The binder covered a mostly helical surface of the peptidyl-prolyl cis-trans isomerase FKBP42, where hydrophobic side chains lay among acidic and other polar ones. It was a 64-residue minibinder with three helices. All structures, contacts and binding changes described here came from computational prediction, and none was measured.

Target sequence: MKEKANVAFQENRFDAALEGYQYCADLIQAMGSCTPELVTALQVIRANVVMVLLKQSQYETAALAATMLLDDEEYPLPEDLLVKVLYRRGLASKNMGNIDAALADFKAAVQFSLPTHNVAAEREIALLSKRV

Starting binder: MTEREAEELLRALYILFVPGRDPGSVSPEIVAGLRRFYDEAAAHVRRLSRPARELRAFIDEAER

Folding the sequences together gives this model.
């Protein structure tokens, strides 16, 4: 199922990962209705594709896709995905030189992680804050 | 951009934006960004795949 695409993603086989994700997305679209489980599955797939884009240095595209996920009022992201997508948009913004936007996203990721300590996002905030 | 990179980008854009979404629900700012990325990638492929054609149709409808 989606696990084969996730394994390919973790092994940097982005062609195979995207093919697997497309297959899953096509099945979901063909079913014609969106149960909560199907909506969540598509949200997870899309969050993973944002990370594929980041690894391919497609930062503008990654930021746009993340924004589409974050702004969806009909199907808000579950909190664990929300944190991941904010962090990933922060990374995209940082690599594009949009430091204020990156800081905002990393700070939001920290806030939504509480009470859990979001070490990765806090590290990014510290690094960017040292730049004056 | 290579043809392979463009094909991968078009597939990713399809996955990210098209399944389960109404083109009319996408903000004009996102549609404009999506059009720009599509046009750049599509210029590097000799033939559009099925996902890329569906992406184009989605963008065309969103722009109406």
């Amino acid at each position: 199922m989606k696990e084969k695409a996730n394994v390919a993603f973790q092994e940097n086989r982005f062609d195979a990962a995207l093919e697997g994700y497309q297959y899953c997305a096509d099945l979901i679209q063909a079913m014609g209705s969106c149960t909560p489980e199907l909506v969540t599955a598509l949200q997870v797939i899309r969050a993973n594709v944002v990370m594929v884009l980041l690894k391919q240095s497609q930062y503008e595209t990654a930021a746009l896709a993340a924004t589409m996920l974050l702004d969806d009022e009909e199907y808000p992201l579950p909190e664990d995905l929300l944190v991941k997508v904010l962090y990933r948009r922060g990374l995209a913004s940082k690599n594009m030189g949009n430091i204020d936007a990156a800081l905002a996203d990393f700070k939001a990721a920290v806030q939504f992680s509480l009470p859990t300590h979001n070490v990765a996002a806090e590290r990014e905030i510290a690094l960017l804050s040292k730049r004056v | 951009m290579t043809e392979r990179e463009a094909e991968e980008l078009l597939r990713a854009l399809y996955i990210l934006f098209v399944p389960g979404r109404d083109p009319g629900s996408v903000s004009p700012e996102i549609v404009a960004g999506l059009r720009r990325f599509y046009d750049e990638a599509a210029a590097h492929v000799r033939r559009l795949s099925r996902p890329a054609r569906e992406l184009r149709a989605f963008i065309d409808e969103a722009e109406r």

The binder's first helix lay across the target's Asp15, Leu18, Glu19 and Gln22 and reached Arg46 and Val49. The following loop met the target's Gln29, the second helix covered Thr61, Leu64 and Met68, and the third touched Gln22 and Asp26. Each round edited the best design so far, called the template, and was judged against it.

## Round 1: Pro19Glu and Arg21Leu

Together, Pro19Glu and Arg21Leu were predicted to destabilize the complex severely. In the binder's loop, Pro19 had rested against the target's Gln29 and made a backbone hydrogen bond to its Arg46. Binder Arg21 had touched the target's Met68, with its positive charge close to Arg46. The variant could not be placed reliably on the target, so its contacts were unknown, and this round could not separate the edits.

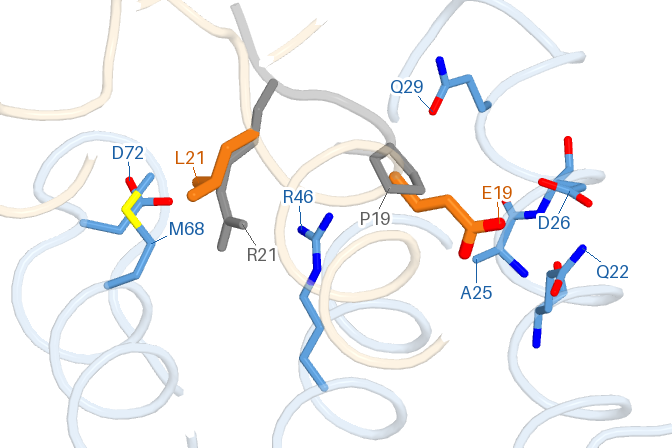
Pro19Glu and Arg21Leu laid onto the template's pose near target Gln29, Arg46 and Met68, with old side chains gray, new ones orange and target residues blue. These views use one predicted model apiece and draw its polar contacts as dashes; the text follows the consensus of the predictions, so the two can differ.

## Round 2: Glu8Asp and Leu34Met

When the binder took on Glu8Asp and Leu34Met, the result was a predicted improvement in binding. Glu8, in the first helix, had hydrogen-bonded to the target's Gln56 while sitting near the like charge of its Asp15. The shorter Asp8 gave up that bond and lay against the target's Asp15 and Leu18. Met34, in the second helix, only grazed the target's Leu64, as leucine had.

Elsewhere, binder Leu9, Ala12 and Ile15 gained contact with the target's Gln58, Leu18 and Val49, respectively. A closer seating of the first helix may explain the gain, though neither edit could be credited alone. Both entered the template.

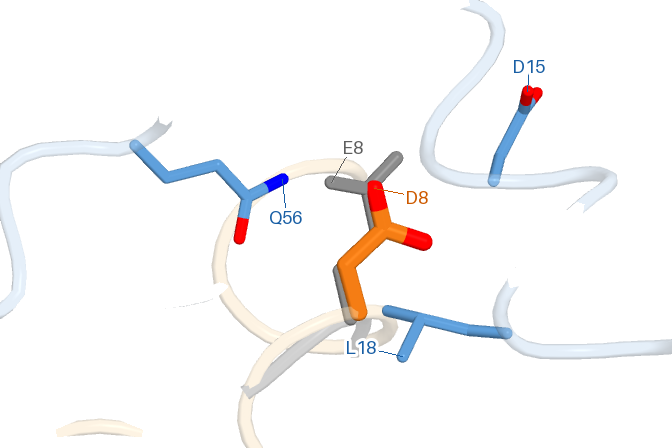
Glu8Asp beside target Asp15, Leu18 and Gln56.

## Round 3: Pro19Glu

With Pro19Glu introduced alone, binding was expected to weaken sharply. The proline's contacts with the target's Gln29 and Arg46 gave way to a complex too uncertain to interpret. This edit could therefore have accounted for the first round's loss without Arg21Leu. Proline restricts the backbone, and it may have held the loop in a shape that suited the target.

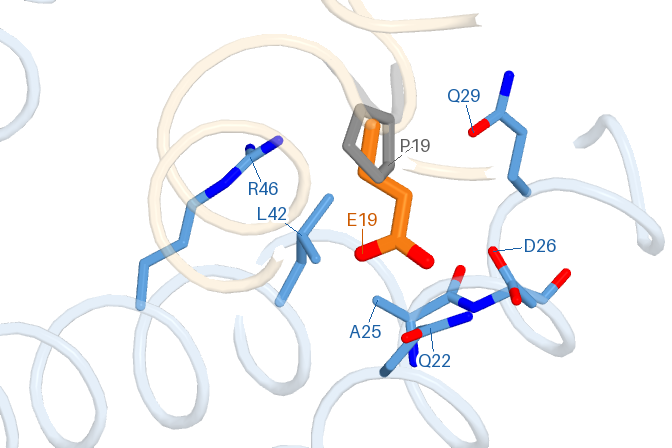
Pro19Glu laid onto the template's pose near target Ala25, Asp26, Gln29 and Arg46.

## Round 4: Leu9Ile

Leu9Ile destabilized the modelled complex. Both side chains touched the target's Gln58 from the first helix, so the contacts did not explain the loss. Isoleucine branches closer to the backbone and is somewhat less favorable in a helix, which may have mattered. Leu9 stayed.

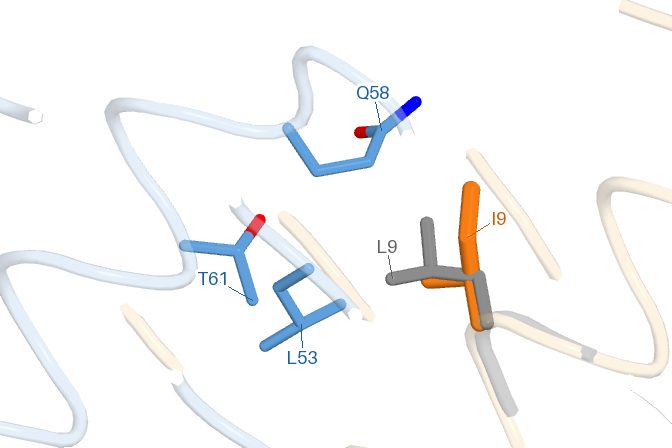
Leu9Ile near target Leu53, Gln58 and Thr61.

## Round 5: Phe37Leu and Pro51Glu

Giving the binder Phe37Leu and Pro51Glu brought a large loss of predicted binding. Phe37, in the second helix, had covered the target's Glu60, Thr61 and Leu64, while Pro51, in the third, had leaned on its Gln22. No dependable arrangement of the complex emerged. The pair shrank one side chain and added a negative charge facing an already acidic region, and either change could have contributed.

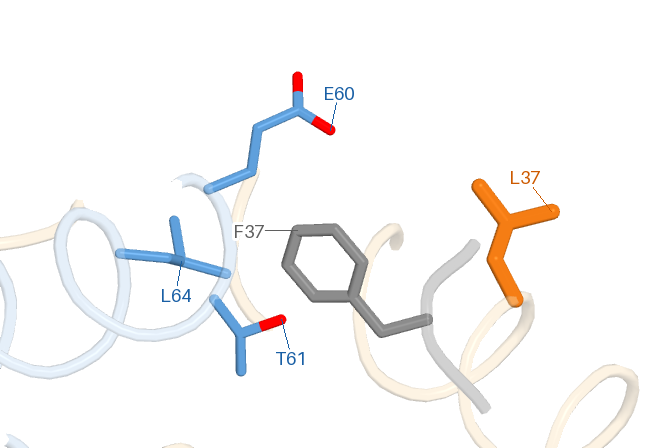
Phe37Leu laid onto the template's pose near target Glu60, Thr61 and Leu64.

## Round 6: Leu9Tyr

Once Leu9Tyr was introduced, predicted binding improved. Where leucine had reached only the target's Gln58, tyrosine also lay against Leu53 and Thr61 and hydrogen-bonded to Thr61. A long ring with a polar tip seemed to suit this mixed patch better than leucine or isoleucine.

Binder Leu16 also gained contact with the target's Leu53, and Met34 with its Met68, while binder Asp8 lost the target's Leu18 and Phe17 lost its Leu64. Tyr9 joined the template.

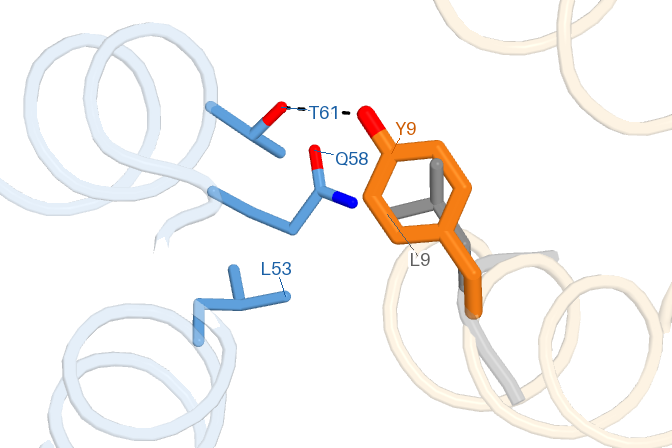
Leu9Tyr among target Leu53, Gln58 and Thr61.

## Round 7: Tyr14Arg and Ile15Glu

The combination of Tyr14Arg and Ile15Glu was computed to destabilize the complex greatly. In the first helix, Tyr14 had touched the target's Gln22 and hydrogen-bonded to its Asp26. Ile15 had nestled among the target's Leu18, Tyr21, Gln22 and Val49, with its backbone bonded to Arg46. The variant had no trustworthy placement. Forcing a charge into that largely hydrophobic pocket was a plausible cause, although the loss of Tyr14 could also have counted.

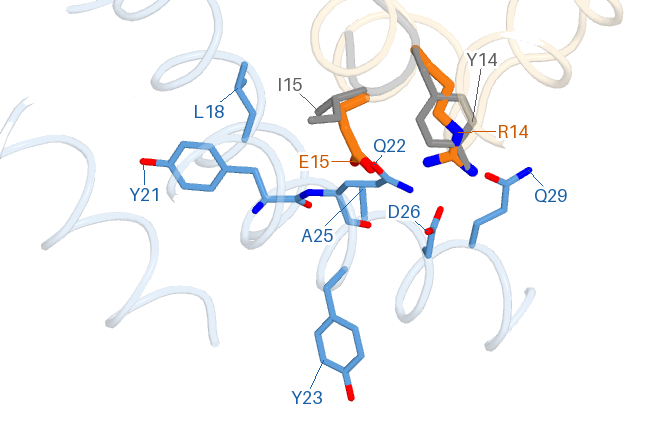
Tyr14Arg and Ile15Glu laid onto the template's pose near target Leu18, Tyr21, Gln22 and Asp26.

## Round 8: Asp8Arg

With Asp8Arg, the binder gained predicted affinity. Aspartate had touched only the target's Asp15, acid against acid. Arginine formed salt bridges with the target's Glu11 and Asp15, lay along its Phe14 and Leu18, and hydrogen-bonded to its Gln56. Nearby, binder Arg4 gained contact with the target's Glu11 and a hydrogen bond to its Asn12.

The site appeared to reward both parts of arginine, a long stem for the hydrophobic residues and a positive tip for the acids. Arg8 was carried forward.

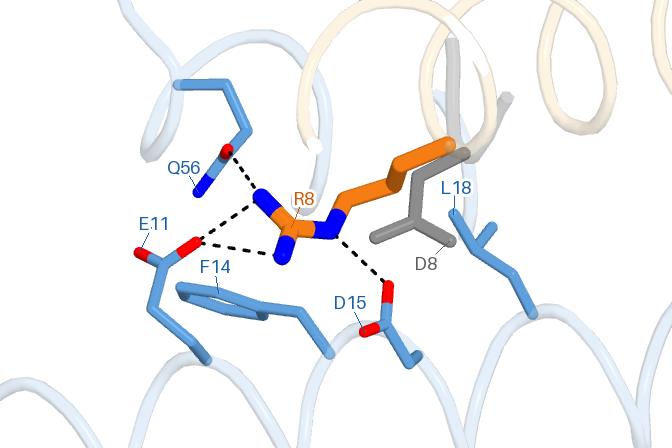
Asp8Arg among target Glu11, Phe14, Asp15, Leu18 and Gln56.

## Round 9: Phe37Leu

When Phe37Leu was introduced by itself, modelled binding weakened. Leucine kept the target's Thr61 but lost Glu60 and Leu64, although binder Phe17 regained Leu64. Reduced coverage was one possible reason, but the contacts alone could not establish it. The loss was milder than in round 5, suggesting that Pro51Glu had contributed there, though the template had since changed.

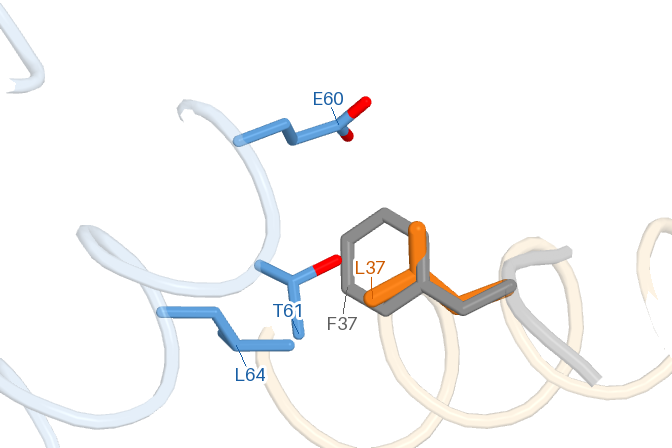
Phe37Leu beside target Glu60, Thr61 and Leu64.

## Round 10: Arg50Tyr

Arg50Tyr left the predicted stability of the complex about the same. In the third helix, Arg50 had formed a salt bridge with the target's Asp26. Tyrosine hydrogen-bonded to that same residue and added contact with the target's Gln22. The exchange seemed roughly even, so a positive charge did not appear essential here. The template kept Arg50.

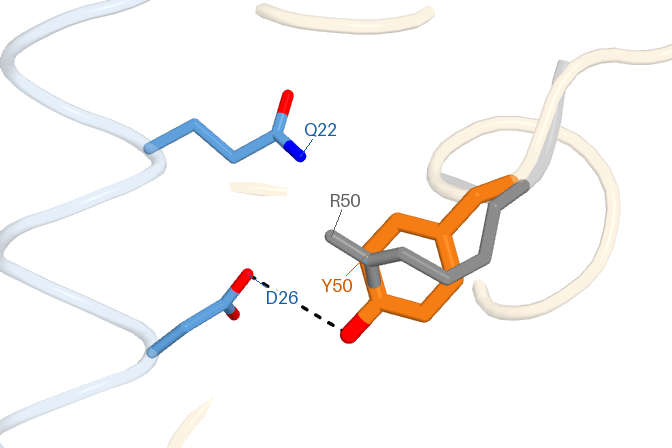
Arg50Tyr near target Gln22 and Asp26.

## Round 11: Arg8Tyr

When the binder took on Arg8Tyr, the result was a steep fall in predicted binding. Tyrosine merely touched the target's Asp15, giving up arginine's salt bridges, its bond to Gln56 and its contact with Phe14 and Leu18. Binder Arg4, Tyr14 and Ile15 also lost packing against the target's Glu11, Asp26 and Val49, respectively, while Pro19 picked up its Leu42. Bulk apparently could not replace a flexible, positively charged side chain.

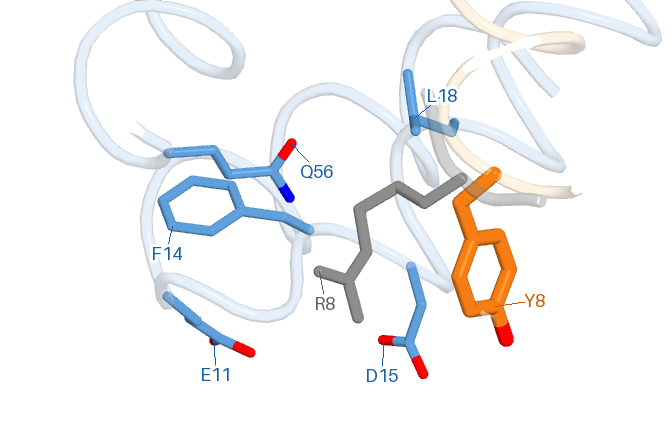
Arg8Tyr near target Glu11, Phe14, Asp15, Leu18 and Gln56.

## Round 12: Arg8His

With Arg8His in place, binding was predicted to be much weaker. Histidine touched and hydrogen-bonded to the target's Asp15 but reached none of arginine's other partners. Binder Arg4 lost the target's Glu11 and Asn12, and Tyr14 no longer packed against its Asp26. Shorter and mostly uncharged at neutral pH, histidine probably could not span the acidic patch. Arg8 remained.

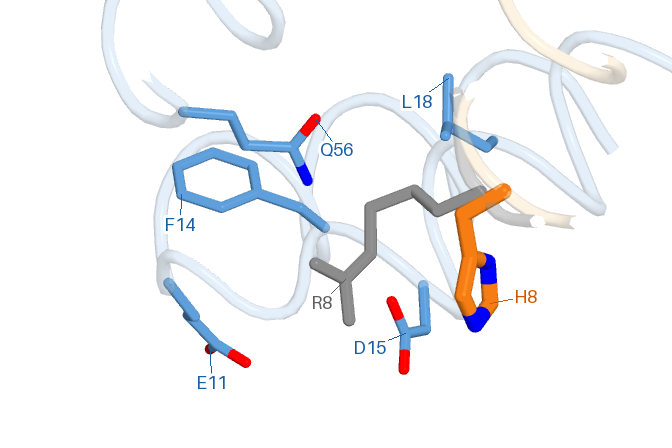
Arg8His near target Glu11, Phe14, Asp15, Leu18 and Gln56.

## Round 13: Phe37Pro

Phe37Pro left the modelled complex about as stable as before. Proline gave up the target's Glu60 and Leu64 and only brushed Thr61. Meanwhile, binder Phe17 gained the target's Thr61 and Leu64, and Tyr9 added a hydrogen bond to its Gln58.

These neighbors may have compensated, which was surprising because proline usually disrupts a helix. Since it covered less than leucine yet fared better, coverage by position 37 alone could not explain the outcomes. The template kept Phe37.

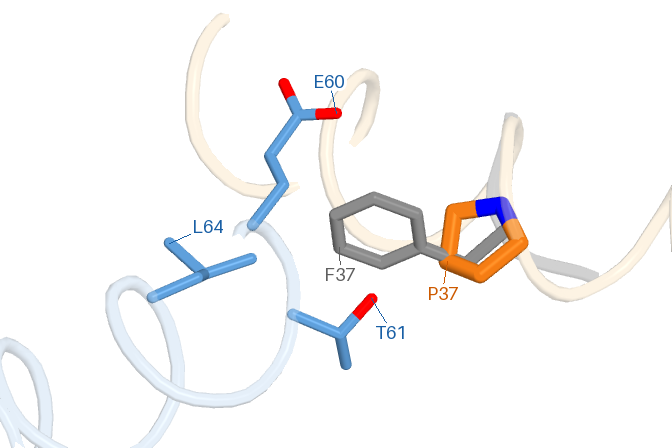
Phe37Pro beside target Glu60, Thr61 and Leu64.

## Round 14: Ile15Asp

Giving the binder Ile15Asp produced a large predicted loss of binding. Isoleucine had filled the space among the target's Leu18, Tyr21, Gln22 and Val49, and the aspartate variant found no credible bound position. Burying a carboxylate costs it the water around it, which probably made this pocket a poor home for an acid. The same reasoning fitted Ile15Glu in round 7.

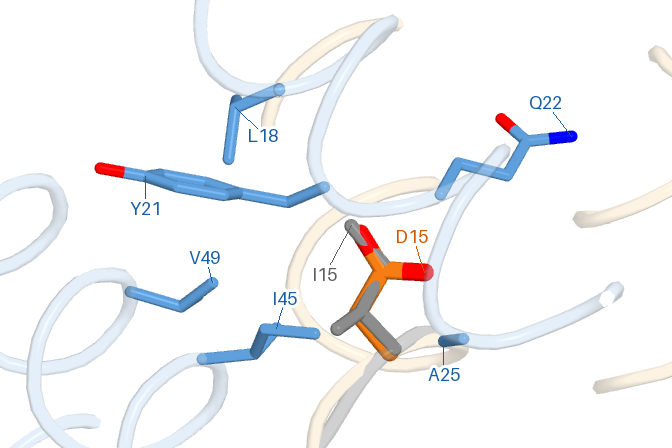
Ile15Asp laid onto the template's pose near target Leu18, Tyr21, Gln22 and Val49.

## Round 15: Arg11His and Pro19Gly

When Arg11His and Pro19Gly were introduced, computed binding weakened drastically. Arg11, in the first helix, had lain across the target's Leu18, Glu19 and Gln22, with a salt bridge to Glu19 and a hydrogen bond to Gln22. Histidine only skimmed Leu18 and Gln22. In the loop, glycine kept the backbone bond to the target's Arg46 but lost proline's contact with Ala25 and Gln29.

Binder Arg4 also lost the target's Glu11, Asn12 and Asp15, while Phe17 gained its Leu64. Both edits removed contacts, so their shares of the loss remained unknown.

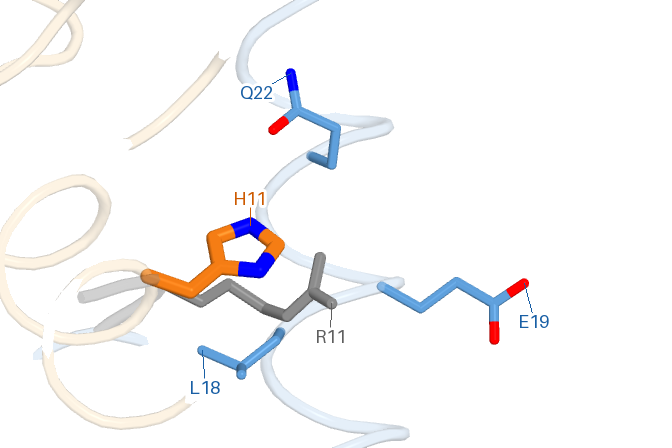
Arg11His near target Leu18, Glu19 and Gln22.

## Round 16: Ile30Arg and Phe37His

Ile30Arg with Phe37His left predicted stability essentially unchanged. In the second helix, Arg30 kept isoleucine's contact with the target's Leu64 and Met68 and added a salt bridge to its Asp71. His37 kept the target's Glu60 and Thr61, adding a hydrogen bond to Thr61, but lost Leu64. Binder Phe17 took up that leucine, and Tyr9 bonded to the target's Gln58. The new polar contacts brought no clear net benefit, and neither edit was kept.

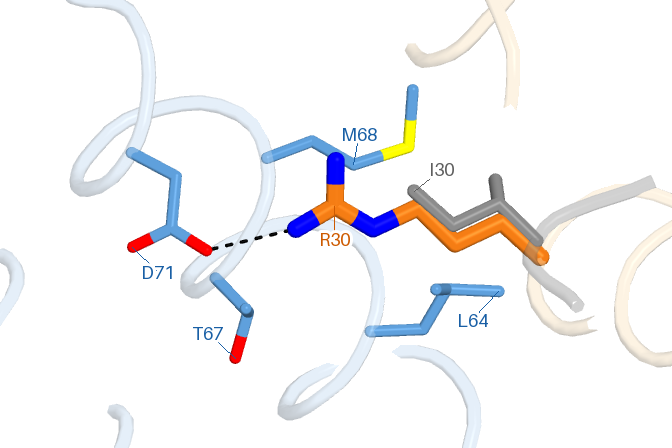
Ile30Arg near target Leu64, Met68 and Asp71.

## Round 17: Arg21Leu and Phe37Lys

When the binder took on Arg21Leu and Phe37Lys, predicted binding fell. Leu21 removed the like charge beside the target's Arg46 and lay against both Arg46 and Met68. Lys37 formed a salt bridge with the target's Glu60 but left Thr61 and Leu64. Binder Phe17 gained the target's Leu64, while Met34 lost its Met68. Better charge pairing may have been outweighed by lost packing, but neither edit could be blamed alone, and the template stood.

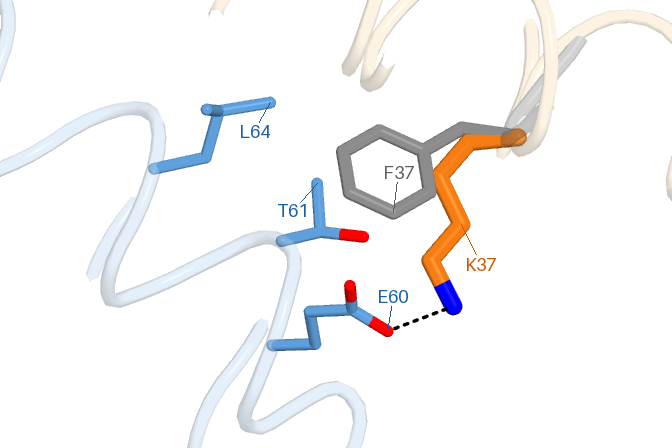
Phe37Lys beside target Glu60, Thr61 and Leu64.

## What the predictions favored

The best design was the template from round 8, carrying Glu8Arg (by way of aspartate), Leu9Tyr and Leu34Met. Its interface was modelled with confidence, and its predicted binding was far better than that of the starting design.

Final binder: MTEREAERYLRALYILFVPGRDPGSVSPEIVAGMRRFYDEAAAHVRRLSRPARELRAFIDEAER

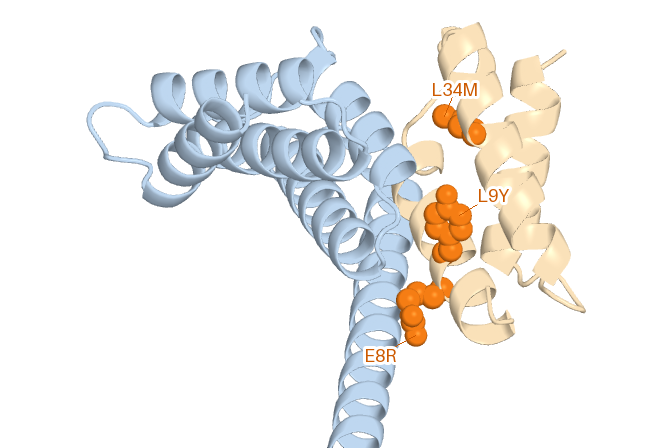
The whole final complex, with the target pale blue, the binder pale orange and the side chains that differ from the start as orange spheres.

The predictions favored a first helix with long, positive side chains facing the target's Glu11, Asp15 and Glu19. Arginine at binder position 8 had the clearest support, flanked by Arg4 and Arg11, which were never edited alone. Position 9 did best with tyrosine, able to cover the target's Leu53 and hydrogen-bond to its Thr61. Binder Ile15 supplied hydrophobic bulk against the target's Leu18, Tyr21 and Val49, and the compact, rigid Pro19 sat by its Ala25 and Gln29. The unedited binder Leu16 and Phe17 continued the hydrophobic contact toward the target's Ala65 and Met68.

The second and third helices offered some latitude. Binder position 50 accepted arginine or tyrosine as a partner for the target's Asp26. Nothing tried at position 37 improved on phenylalanine, though proline roughly matched it, and the separate value of Met34 remained unknown.

The predictions argued against acids at binder positions 15 and 19, against replacing Arg8 with tyrosine, histidine or aspartate, and against isoleucine at 9 or leucine at 37. They also gave little reason to add a salt bridge at the cost of existing packing.